Designing an antibody against a DUF3572 protein

The target is a DUF3572 domain-containing protein from Hyphomicrobiales.

Target sequence: MPRTQTAQPDVASLADSCLAYLAENPDELLAFMQFAGFDPDMLRRSVGSSALQHGLVDYFASNESILLALCANTGITPEAFMRVWQRLNPSG

Starting antibody Fv, numbered sequentially along each chain: VH: EVQLLESGGGLVQPGGSLRLSCAASGFKFRYNDLSWVRQAPGKGLEWVSAIRYDDRGTYYADSVKGRFTISRDNSKNTLYLQMNSLRAEDTAVYYCARGGGEDEDPFGLWGRGTLVTVSS VL: QSVLTQPPSVSAAPGQKVTISCSGSSSLMEKNDISWYQQLPGTAPKLLIYDNNYRRSGIPDRFSGSKSGTSATLGITGLQTGDEADYYCGTYDKSLNRFVFGGGTKLTVL

The predicted pose of the binder on its target:
Amino acid sequence: MPRTQTAQPDVASLADSCLAYLAENPDELLAFMQFAGFDPDMLRRSVGSSALQHGLVDYFASNESILLALCANTGITPEAFMRVWQRLNPSG
Amino acid sequence: EVQLLESGGGLVQPGGSLRLSCAASGFKFRYNDLSWVRQAPGKGLEWVSAIRYDDRGTYYADSVKGRFTISRDNSKNTLYLQMNSLRAEDTAVYYCARGGGEDEDPFGLWGRGTLVTVSS
Amino acid sequence: QSVLTQPPSVSAAPGQKVTISCSGSSSLMEKNDISWYQQLPGTAPKLLIYDNNYRRSGIPDRFSGSKSGTSATLGITGLQTGDEADYYCGTYDKSLNRFVFGGGTKLTVL
Repeated sequence: MPRTQTAQPDVASLADSCLAYLAENPDELLAFMQFAGFDPDMLRRSVGSSALQHGLVDYFASNESILLALCANTGITPEAFMRVWQRLNPSG
Repeated sequence: EVQLLESGGGLVQPGGSLRLSCAASGFKFRYNDLSWVRQAPGKGLEWVSAIRYDDRGTYYADSVKGRFTISRDNSKNTLYLQMNSLRAEDTAVYYCARGGGEDEDPFGLWGRGTLVTVSS
Repeated sequence: QSVLTQPPSVSAAPGQKVTISCSGSSSLMEKNDISWYQQLPGTAPKLLIYDNNYRRSGIPDRFSGSKSGTSATLGITGLQTGDEADYYCGTYDKSLNRFVFGGGTKLTVL
């Protein structure tokens, strides 16, 4: 059963979707790595870590065009994504 | 372009205090554990302290616990080490380094270091 | 004292191979992965190897790492005079939530 736009994705599954998108879009992957301070070795090592997951969610939340592209590709609603972002960033 | 830069080292008397700073450029501290590592003249590397990227904690070597306080300001992309009750054996070059925690960067990025001399 | 033990020095001629060992207690070595650092004179350390045997991007394949039992090894082949440096092993000790370094090994290229 596919996940619907009303379901709250957990942080890990949302971050996996973000990372899958970046893997198919190399220029965005490089921009993310510079934004969050992950070189290739650190990125490989950090898959599944809370730090990488937080960085991925923040990067997409701050870049409306790739956020909307991710949402179109996965069926996750922007509203559901931003609820996860807010949980990670309660003060804003 | 990605770098760490320490500052605040200098000469201080035993019992004195210093505050070291480490500024990051080219990336955001927010997603990274950070550590201080020191090296006394002619000696090996000694891990001093680490701070987690989130609220999960700060960690110290026994040699500095109770005297040193690590902190960070993510909005300024800056790491700090407050050093109190300094002793001659604290004399060292102090490096800022990225990572050092479980499943974190295994010190893939280092600053140039800043010299702290504790001498009467 | 939970420490990583390294020989104080090693030496070899240019073009030769050298190995540098790093050993510790079984509880430390079996639970934790080893990284290796090069420190050229007057410079900050540089990560060479992480997770026992993964070479950091940009490090020549003359550098290699392995771990077996309670010992880890850094191997350097095709030695160059520019490899003359101090080499440290290190690990995150999960049981103490602390990072520890070995005592360091001075490599001299004769």

All structures and effects on binding here are computed predictions rather than measurements.

How does light Asp51→Tyr fare against the template, meaning the best design so far? It is predicted to fare far worse. Light Asp51, in CDR-L2, rests against target Arg45 and forms a salt bridge with it. With tyrosine there, the antibody cannot be placed reliably on the target. A bulky ring may fit poorly where a small polar side chain meets the arginine. The starting design remains the template.

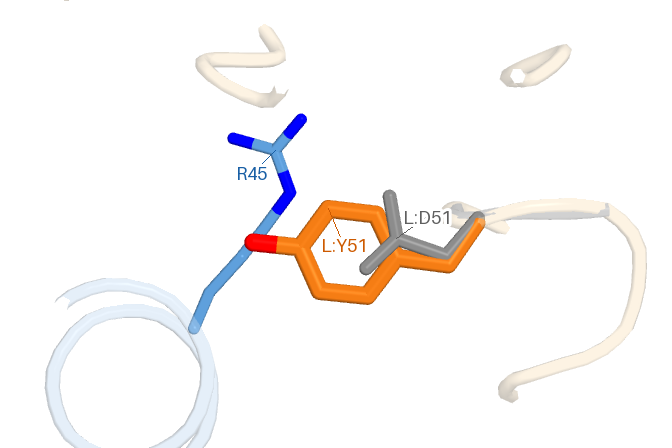
Light Asp51→Tyr near target Arg45, overlaid on the template's pose, with the old side chain gray, the new one orange and target residues blue. The close-ups each come from a single predicted structure, whose polar contacts are dashed; the text goes by what most predictions agree on, which may be fewer bonds.

Do heavy Tyr53→Asp, light Arg56→Pro and light Ser57→Val together hurt binding? Yes, predicted binding falls sharply. In the template, heavy Tyr53 in CDR-H2 lies against target Ser50 and Ala51 and hydrogen-bonds to their backbone. In CDR-L2, light Arg56 forms salt bridges with target Asp39 and Asp41, and light Ser57 hydrogen-bonds to that same Asp41. The candidate removes a ring, a positive charge and a hydroxyl at once, and yields no trustworthy pose. Any of these losses could be responsible, and none of the replacements is kept.

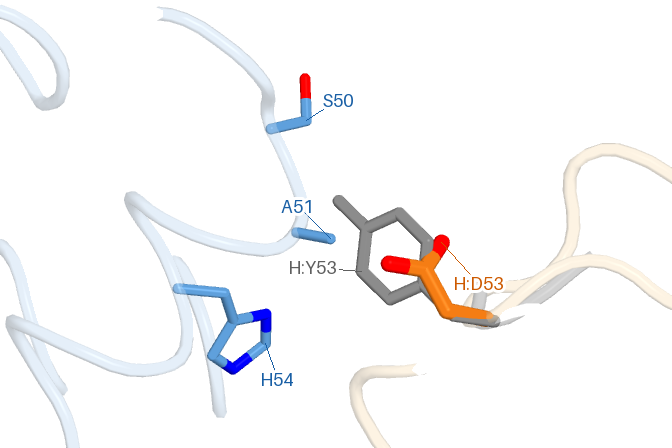
Heavy Tyr53→Asp with target Ser50, Ala51 and His54, overlaid on the template's pose.

Do light Tyr50→Arg and light Tyr54→Leu make the antibody bind better? No, it is predicted to bind far worse. Light Tyr50, a framework residue, hydrogen-bonds to target Asp41 and Arg44 and lies against Asp41 and Arg45, while light Tyr54 only grazes target Arg44. The candidate's position on the target is uncertain. A positive charge at light 50 might be repelled by the target's arginines, although the leucine could also contribute. The template stands.

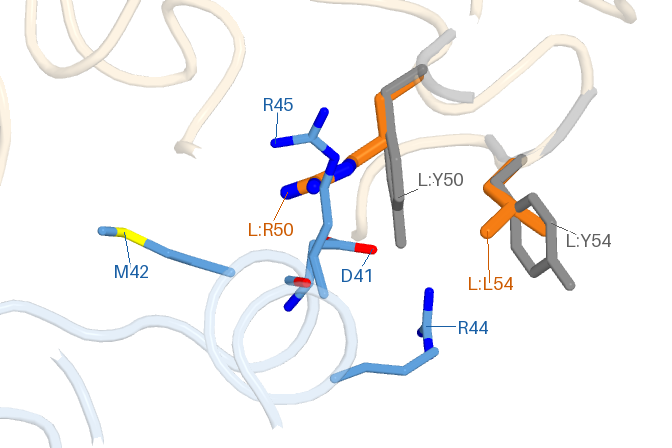
Light Tyr50→Arg and Tyr54→Leu with target Asp41, Met42, Arg44 and Arg45, overlaid on the template's pose.

Does heavy Lys28→Pro make the antibody a weaker binder? No, it is predicted to be a stronger one. Heavy Lys28, in CDR-H1, touches target Phe35 and shares a backbone hydrogen bond with it. Proline gives up that bond and settles against target Ala36 and Gly37, where a helix runs into a loop. Its compact ring may suit these small residues, and may also stiffen CDR-H1 in a useful shape. This candidate becomes the template.

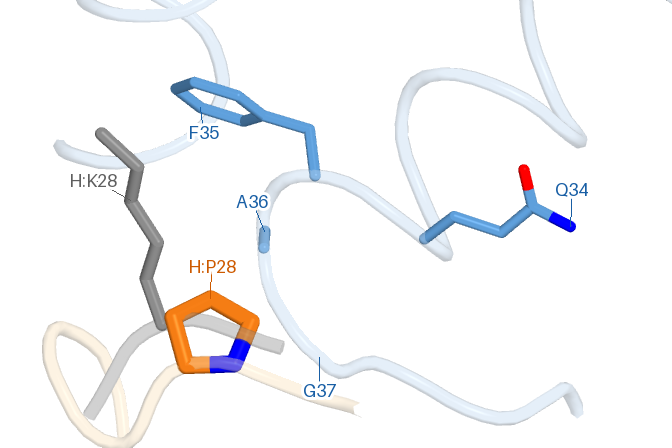
Heavy Lys28→Pro beside target Gln34, Phe35, Ala36 and Gly37.

Does heavy Asp55→Gly outperform the template? No, the two are predicted to perform alike. Neither residue at this CDR-H2 position keeps a lasting contact with the target. Nearby, heavy Tyr53 gains a hydrogen bond to target His54, without a clear benefit. The aspartate appears dispensable, but the replacement is not adopted here.

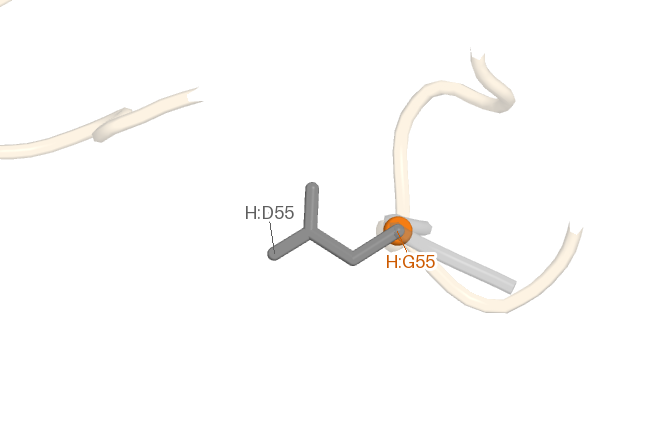
Heavy Asp55→Gly, with no target residue close enough to draw.

How does a candidate with heavy Asp103→Gln, heavy Pro106→Gln and light Arg56→Gln compare? It is predicted to fare worse. In CDR-H3, heavy Gln103 hydrogen-bonds to target Ser50 and the Ala51 backbone, where aspartate made only glancing contact with the target. Heavy Gln106 lies against target Arg45 as proline did, and heavy Glu104 trades a backbone hydrogen bond to that arginine for a salt bridge.

Light Gln56, however, cannot keep the salt bridges to target Asp39 and Asp41. Light Tyr50 also loses its hydrogen bond to target Asp41, and heavy Asp105 leaves target Met42. Losses around the acidic patch plausibly outweigh the gains, though the replacements cannot be judged separately. The template is unchanged.

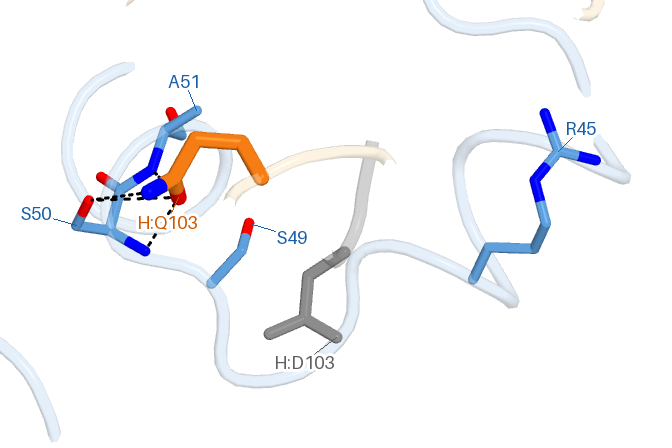
Heavy Asp103→Gln with target Arg45, Ser49, Ser50 and Ala51.

Do heavy Asn32→Gln, Glu104→Asp and Pro106→Val hurt binding? No, together they are predicted to help. Heavy Asn32 in CDR-H1 only brushes the target in this template, whereas the longer glutamine hydrogen-bonds to the backbone of target Ala36 and Gly37. Heavy Asp104 forms a salt bridge with target Arg45 in place of glutamate's backbone hydrogen bond, and heavy Val106 maintains the packing against that arginine.

Elsewhere, heavy Asp103 gains hydrogen bonds to the backbone of target Ser50 and Ala51, and heavy Tyr53 bonds to target His54. Light Asp51 loses its salt bridge to target Arg45, so CDR-H3 seems to take over that pairing, and heavy Asp105 loses touch with target Met42. The credit belongs to the set, and all three replacements enter the template.

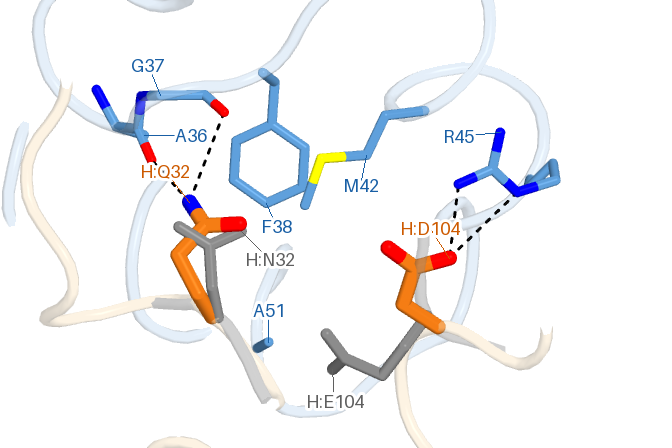
Heavy Asn32→Gln and Glu104→Asp with target Ala36, Gly37, Phe38, Met42, Arg45 and Ala51.

Does heavy Asp105→Thr make the antibody bind better? Yes, predicted binding goes up. Neither side chain holds a steady contact with the target, so contacts do not explain the gain. Removing a charge next to heavy Asp103 and Asp104 might ease repulsion within CDR-H3. Threonine is carried forward.

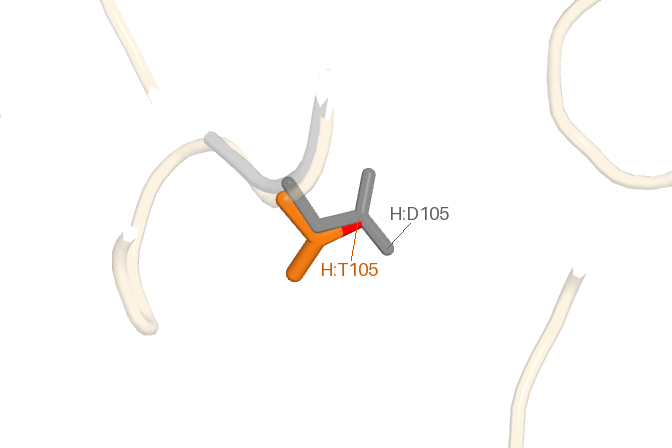
Heavy Asp105→Thr, with no target residue within drawing range.

Do heavy Pro28→Lys, heavy Val106→Pro and light Tyr54→Lys make a weaker binder? Yes, a much weaker one is predicted. The heavy replacements restore starting residues: Lys28 returns to target Phe35, and Pro106 lies against target Met42 and Arg45. Light Tyr54 by now rests against target Arg44 and hydrogen-bonds to it, and lysine loses both interactions, perhaps repelled by the like charge.

Light Asp51 regains its salt bridge to target Arg45, but heavy Tyr31 loses contact with target Phe38, and heavy Asp103 lets go of target Ser49 and the Ser50 backbone. Undoing the helpful proline at heavy 28 probably contributes, though its share is unknown. The template stays.

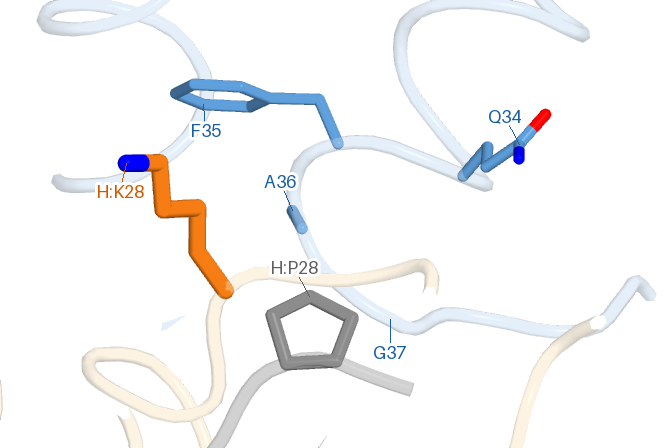
Heavy Pro28→Lys beside target Gln34, Phe35, Ala36 and Gly37.

Does heavy Gly57→Lys outperform the template? No, the predictions are about level. This CDR-H2 position has no persistent contact with the target as either residue, which probably explains why it tolerates a long, charged side chain. Glycine is retained.

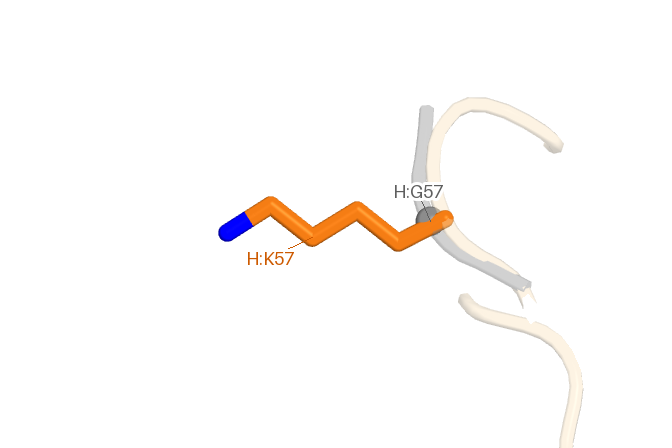
Heavy Gly57→Lys, with no target residue near enough to appear.

How does the pair heavy Phe29→Ile and heavy Asp55→Gly fare? It is predicted to fare better. Neither position engages the target steadily before or after, so the contacts offer no explanation. Residue 29 commonly points inward and supports CDR-H1, so isoleucine may adjust how that loop sits. The glycine alone made little difference earlier, which hints at the isoleucine, but that was on a different template. Both are kept.

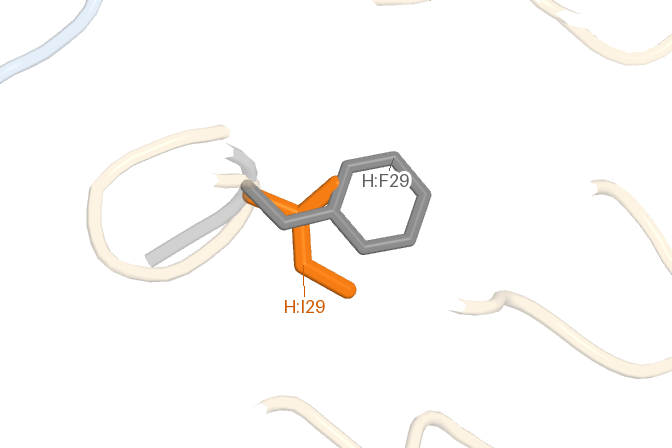
Heavy Phe29→Ile, with no target residue close enough to show.

Do heavy Asp104→Lys and light Tyr54→Asp hurt binding? Yes, they are predicted to hurt it. Heavy Lys104 keeps only a backbone hydrogen bond to target Arg45, bringing a like charge where there was a salt bridge. Light Asp54 fails to engage target Arg44 despite its opposite charge, possibly because it lacks tyrosine's reach. Heavy Asp103 also loses its hold on target Ser49, Ser50 and Ala51. Regained salt bridges, from light Asp51 to target Arg45 and from light Arg56 to target Asp39, apparently do not compensate. Neither replacement is adopted.

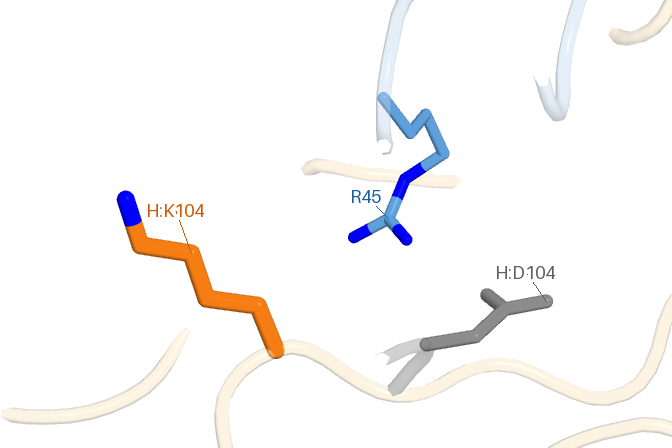
Heavy Asp104→Lys near target Arg45, with the template overlaid on the candidate's pose.

Does heavy Tyr53→Arg improve binding? No, predicted binding is far worse. Arginine still hydrogen-bonds to target Ser50 and His54 and lies against Ser50 and Ala51. What disappears is tyrosine's packing against target His54, along with the contact between heavy Asp103 and target Ser49. These modest changes only partly explain so large a drop, but they suggest that a flexible, charged chain substitutes poorly for a flat ring here. Tyrosine stays.

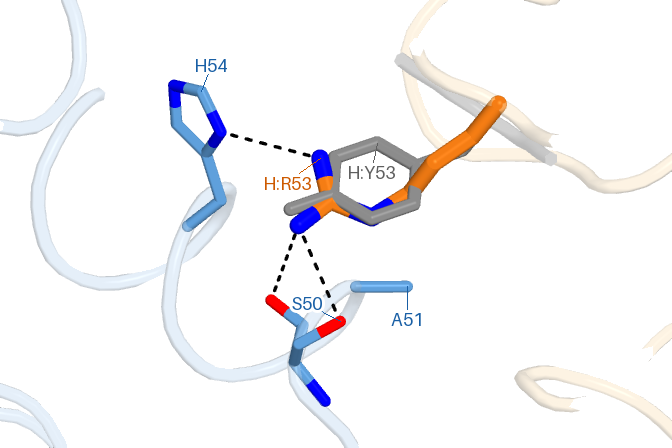
Heavy Tyr53→Arg with target Ser50, Ala51 and His54.

Do heavy Tyr31→Gln, heavy Asp104→Leu and light Tyr50→Lys weaken the antibody's hold? Yes, it is predicted to be far weaker. Heavy Tyr31 in CDR-H1 nestles among target Phe35, Ala36, Phe38, His54, Gly55 and Asp58, hydrogen-bonding to the last, and glutamine offers much less nonpolar surface. Leucine at heavy 104 cannot form the salt bridge with target Arg45, and lysine at light 50 removes a ring that lies against target Asp41 and Arg45. No dependable pose emerges, and the blame cannot be divided. The template stands.

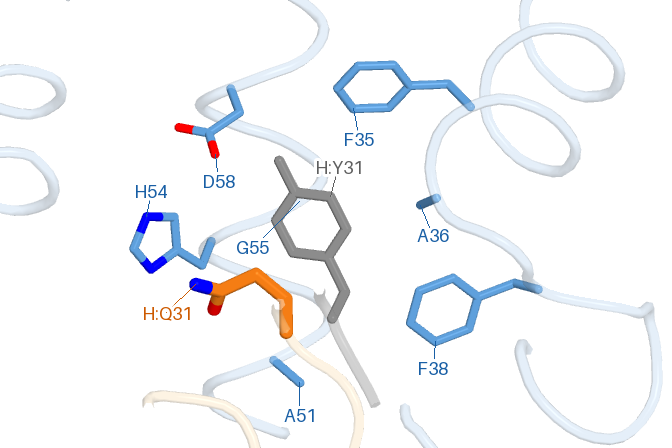
Heavy Tyr31→Gln with target Phe35, Ala36, Phe38, Ala51, His54, Gly55 and Asp58, overlaid on the template's pose.

Does light Ser57→His outperform the template? No, they are predicted to perform alike. Serine hydrogen-bonds to target Asp41 through both its backbone and its side chain, while histidine keeps only the backbone bond. That suggests the hydroxyl contributes little. Serine is retained.

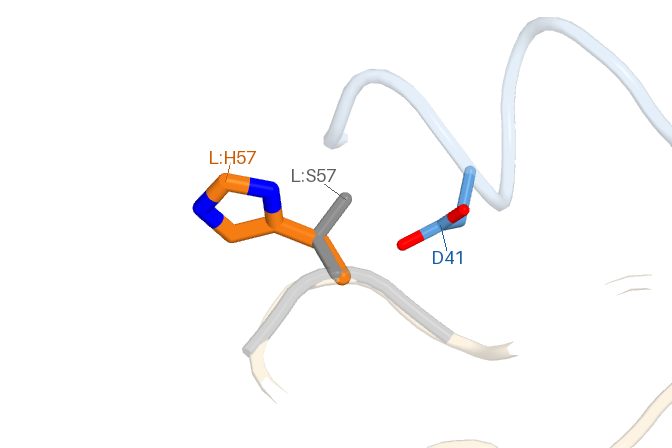
Light Ser57→His beside target Asp41.

How do heavy Asp103→Thr and light Asp51→Asn fare together? They are predicted to fare about as well as the template. Threonine only skims target Ser49, Ser50 and Ala51, losing aspartate's hydrogen bonds to the backbone there, while heavy Tyr53 shifts a hydrogen bond from target His54 to Ser50. Light 51 makes only marginal contact with target Arg45 as either residue. Neither negative charge seems essential in this setting, and the template is unchanged.

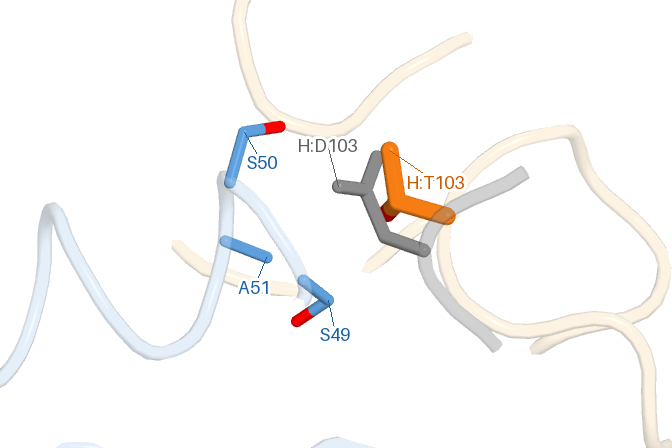
Heavy Asp103→Thr with target Ser49, Ser50 and Ala51.

Which design comes out best? It is the template carrying heavy Lys28→Pro, Phe29→Ile, Asn32→Gln, Asp55→Gly, Glu104→Asp, Asp105→Thr and Pro106→Val, with the light chain unchanged. It is predicted to bind far better than the start, and its interface is modelled with confidence.

Final sequence: VH: EVQLLESGGGLVQPGGSLRLSCAASGFPIRYQDLSWVRQAPGKGLEWVSAIRYDGRGTYYADSVKGRFTISRDNSKNTLYLQMNSLRAEDTAVYYCARGGGEDDTVFGLWGRGTLVTVSS VL: QSVLTQPPSVSAAPGQKVTISCSGSSSLMEKNDISWYQQLPGTAPKLLIYDNNYRRSGIPDRFSGSKSGTSATLGITGLQTGDEADYYCGTYDKSLNRFVFGGGTKLTVL

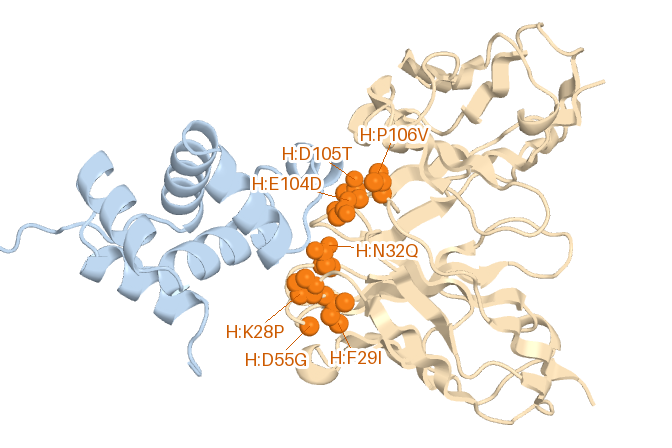
The whole final complex, with the target pale blue, the antibody pale orange and side chains that differ from the start shown as orange spheres.

What does this target want from a binder? The predictions favor aromatic rings that can also hydrogen-bond: heavy Tyr31 between target Phe35, Phe38 and Asp58, heavy Tyr53 against target Ser50, Ala51 and His54, and light Tyr50 and Tyr54 along target Asp41, Arg44 and Arg45. Of these, only heavy Tyr53 is tested alone. Near target Ala36 and Gly37, they favor a compact proline at heavy 28 and, as part of a set, a glutamine at heavy 32 that reaches the backbone. The best design also pairs charges, with heavy Arg98 meeting target Asp39, and heavy Asp104 meeting target Arg45 alongside the nonpolar heavy Val106.

The predictions argue against a bulky ring at light 51, against swapping the interface tyrosines for charged residues and, less certainly, against losing the acid at heavy 104 or the arginine at light 56. Heavy 57 and light 57 appear tolerant, while threonine at heavy 105 and the pairing of heavy Ile29 with Gly55 are favored even without lasting contact with the target.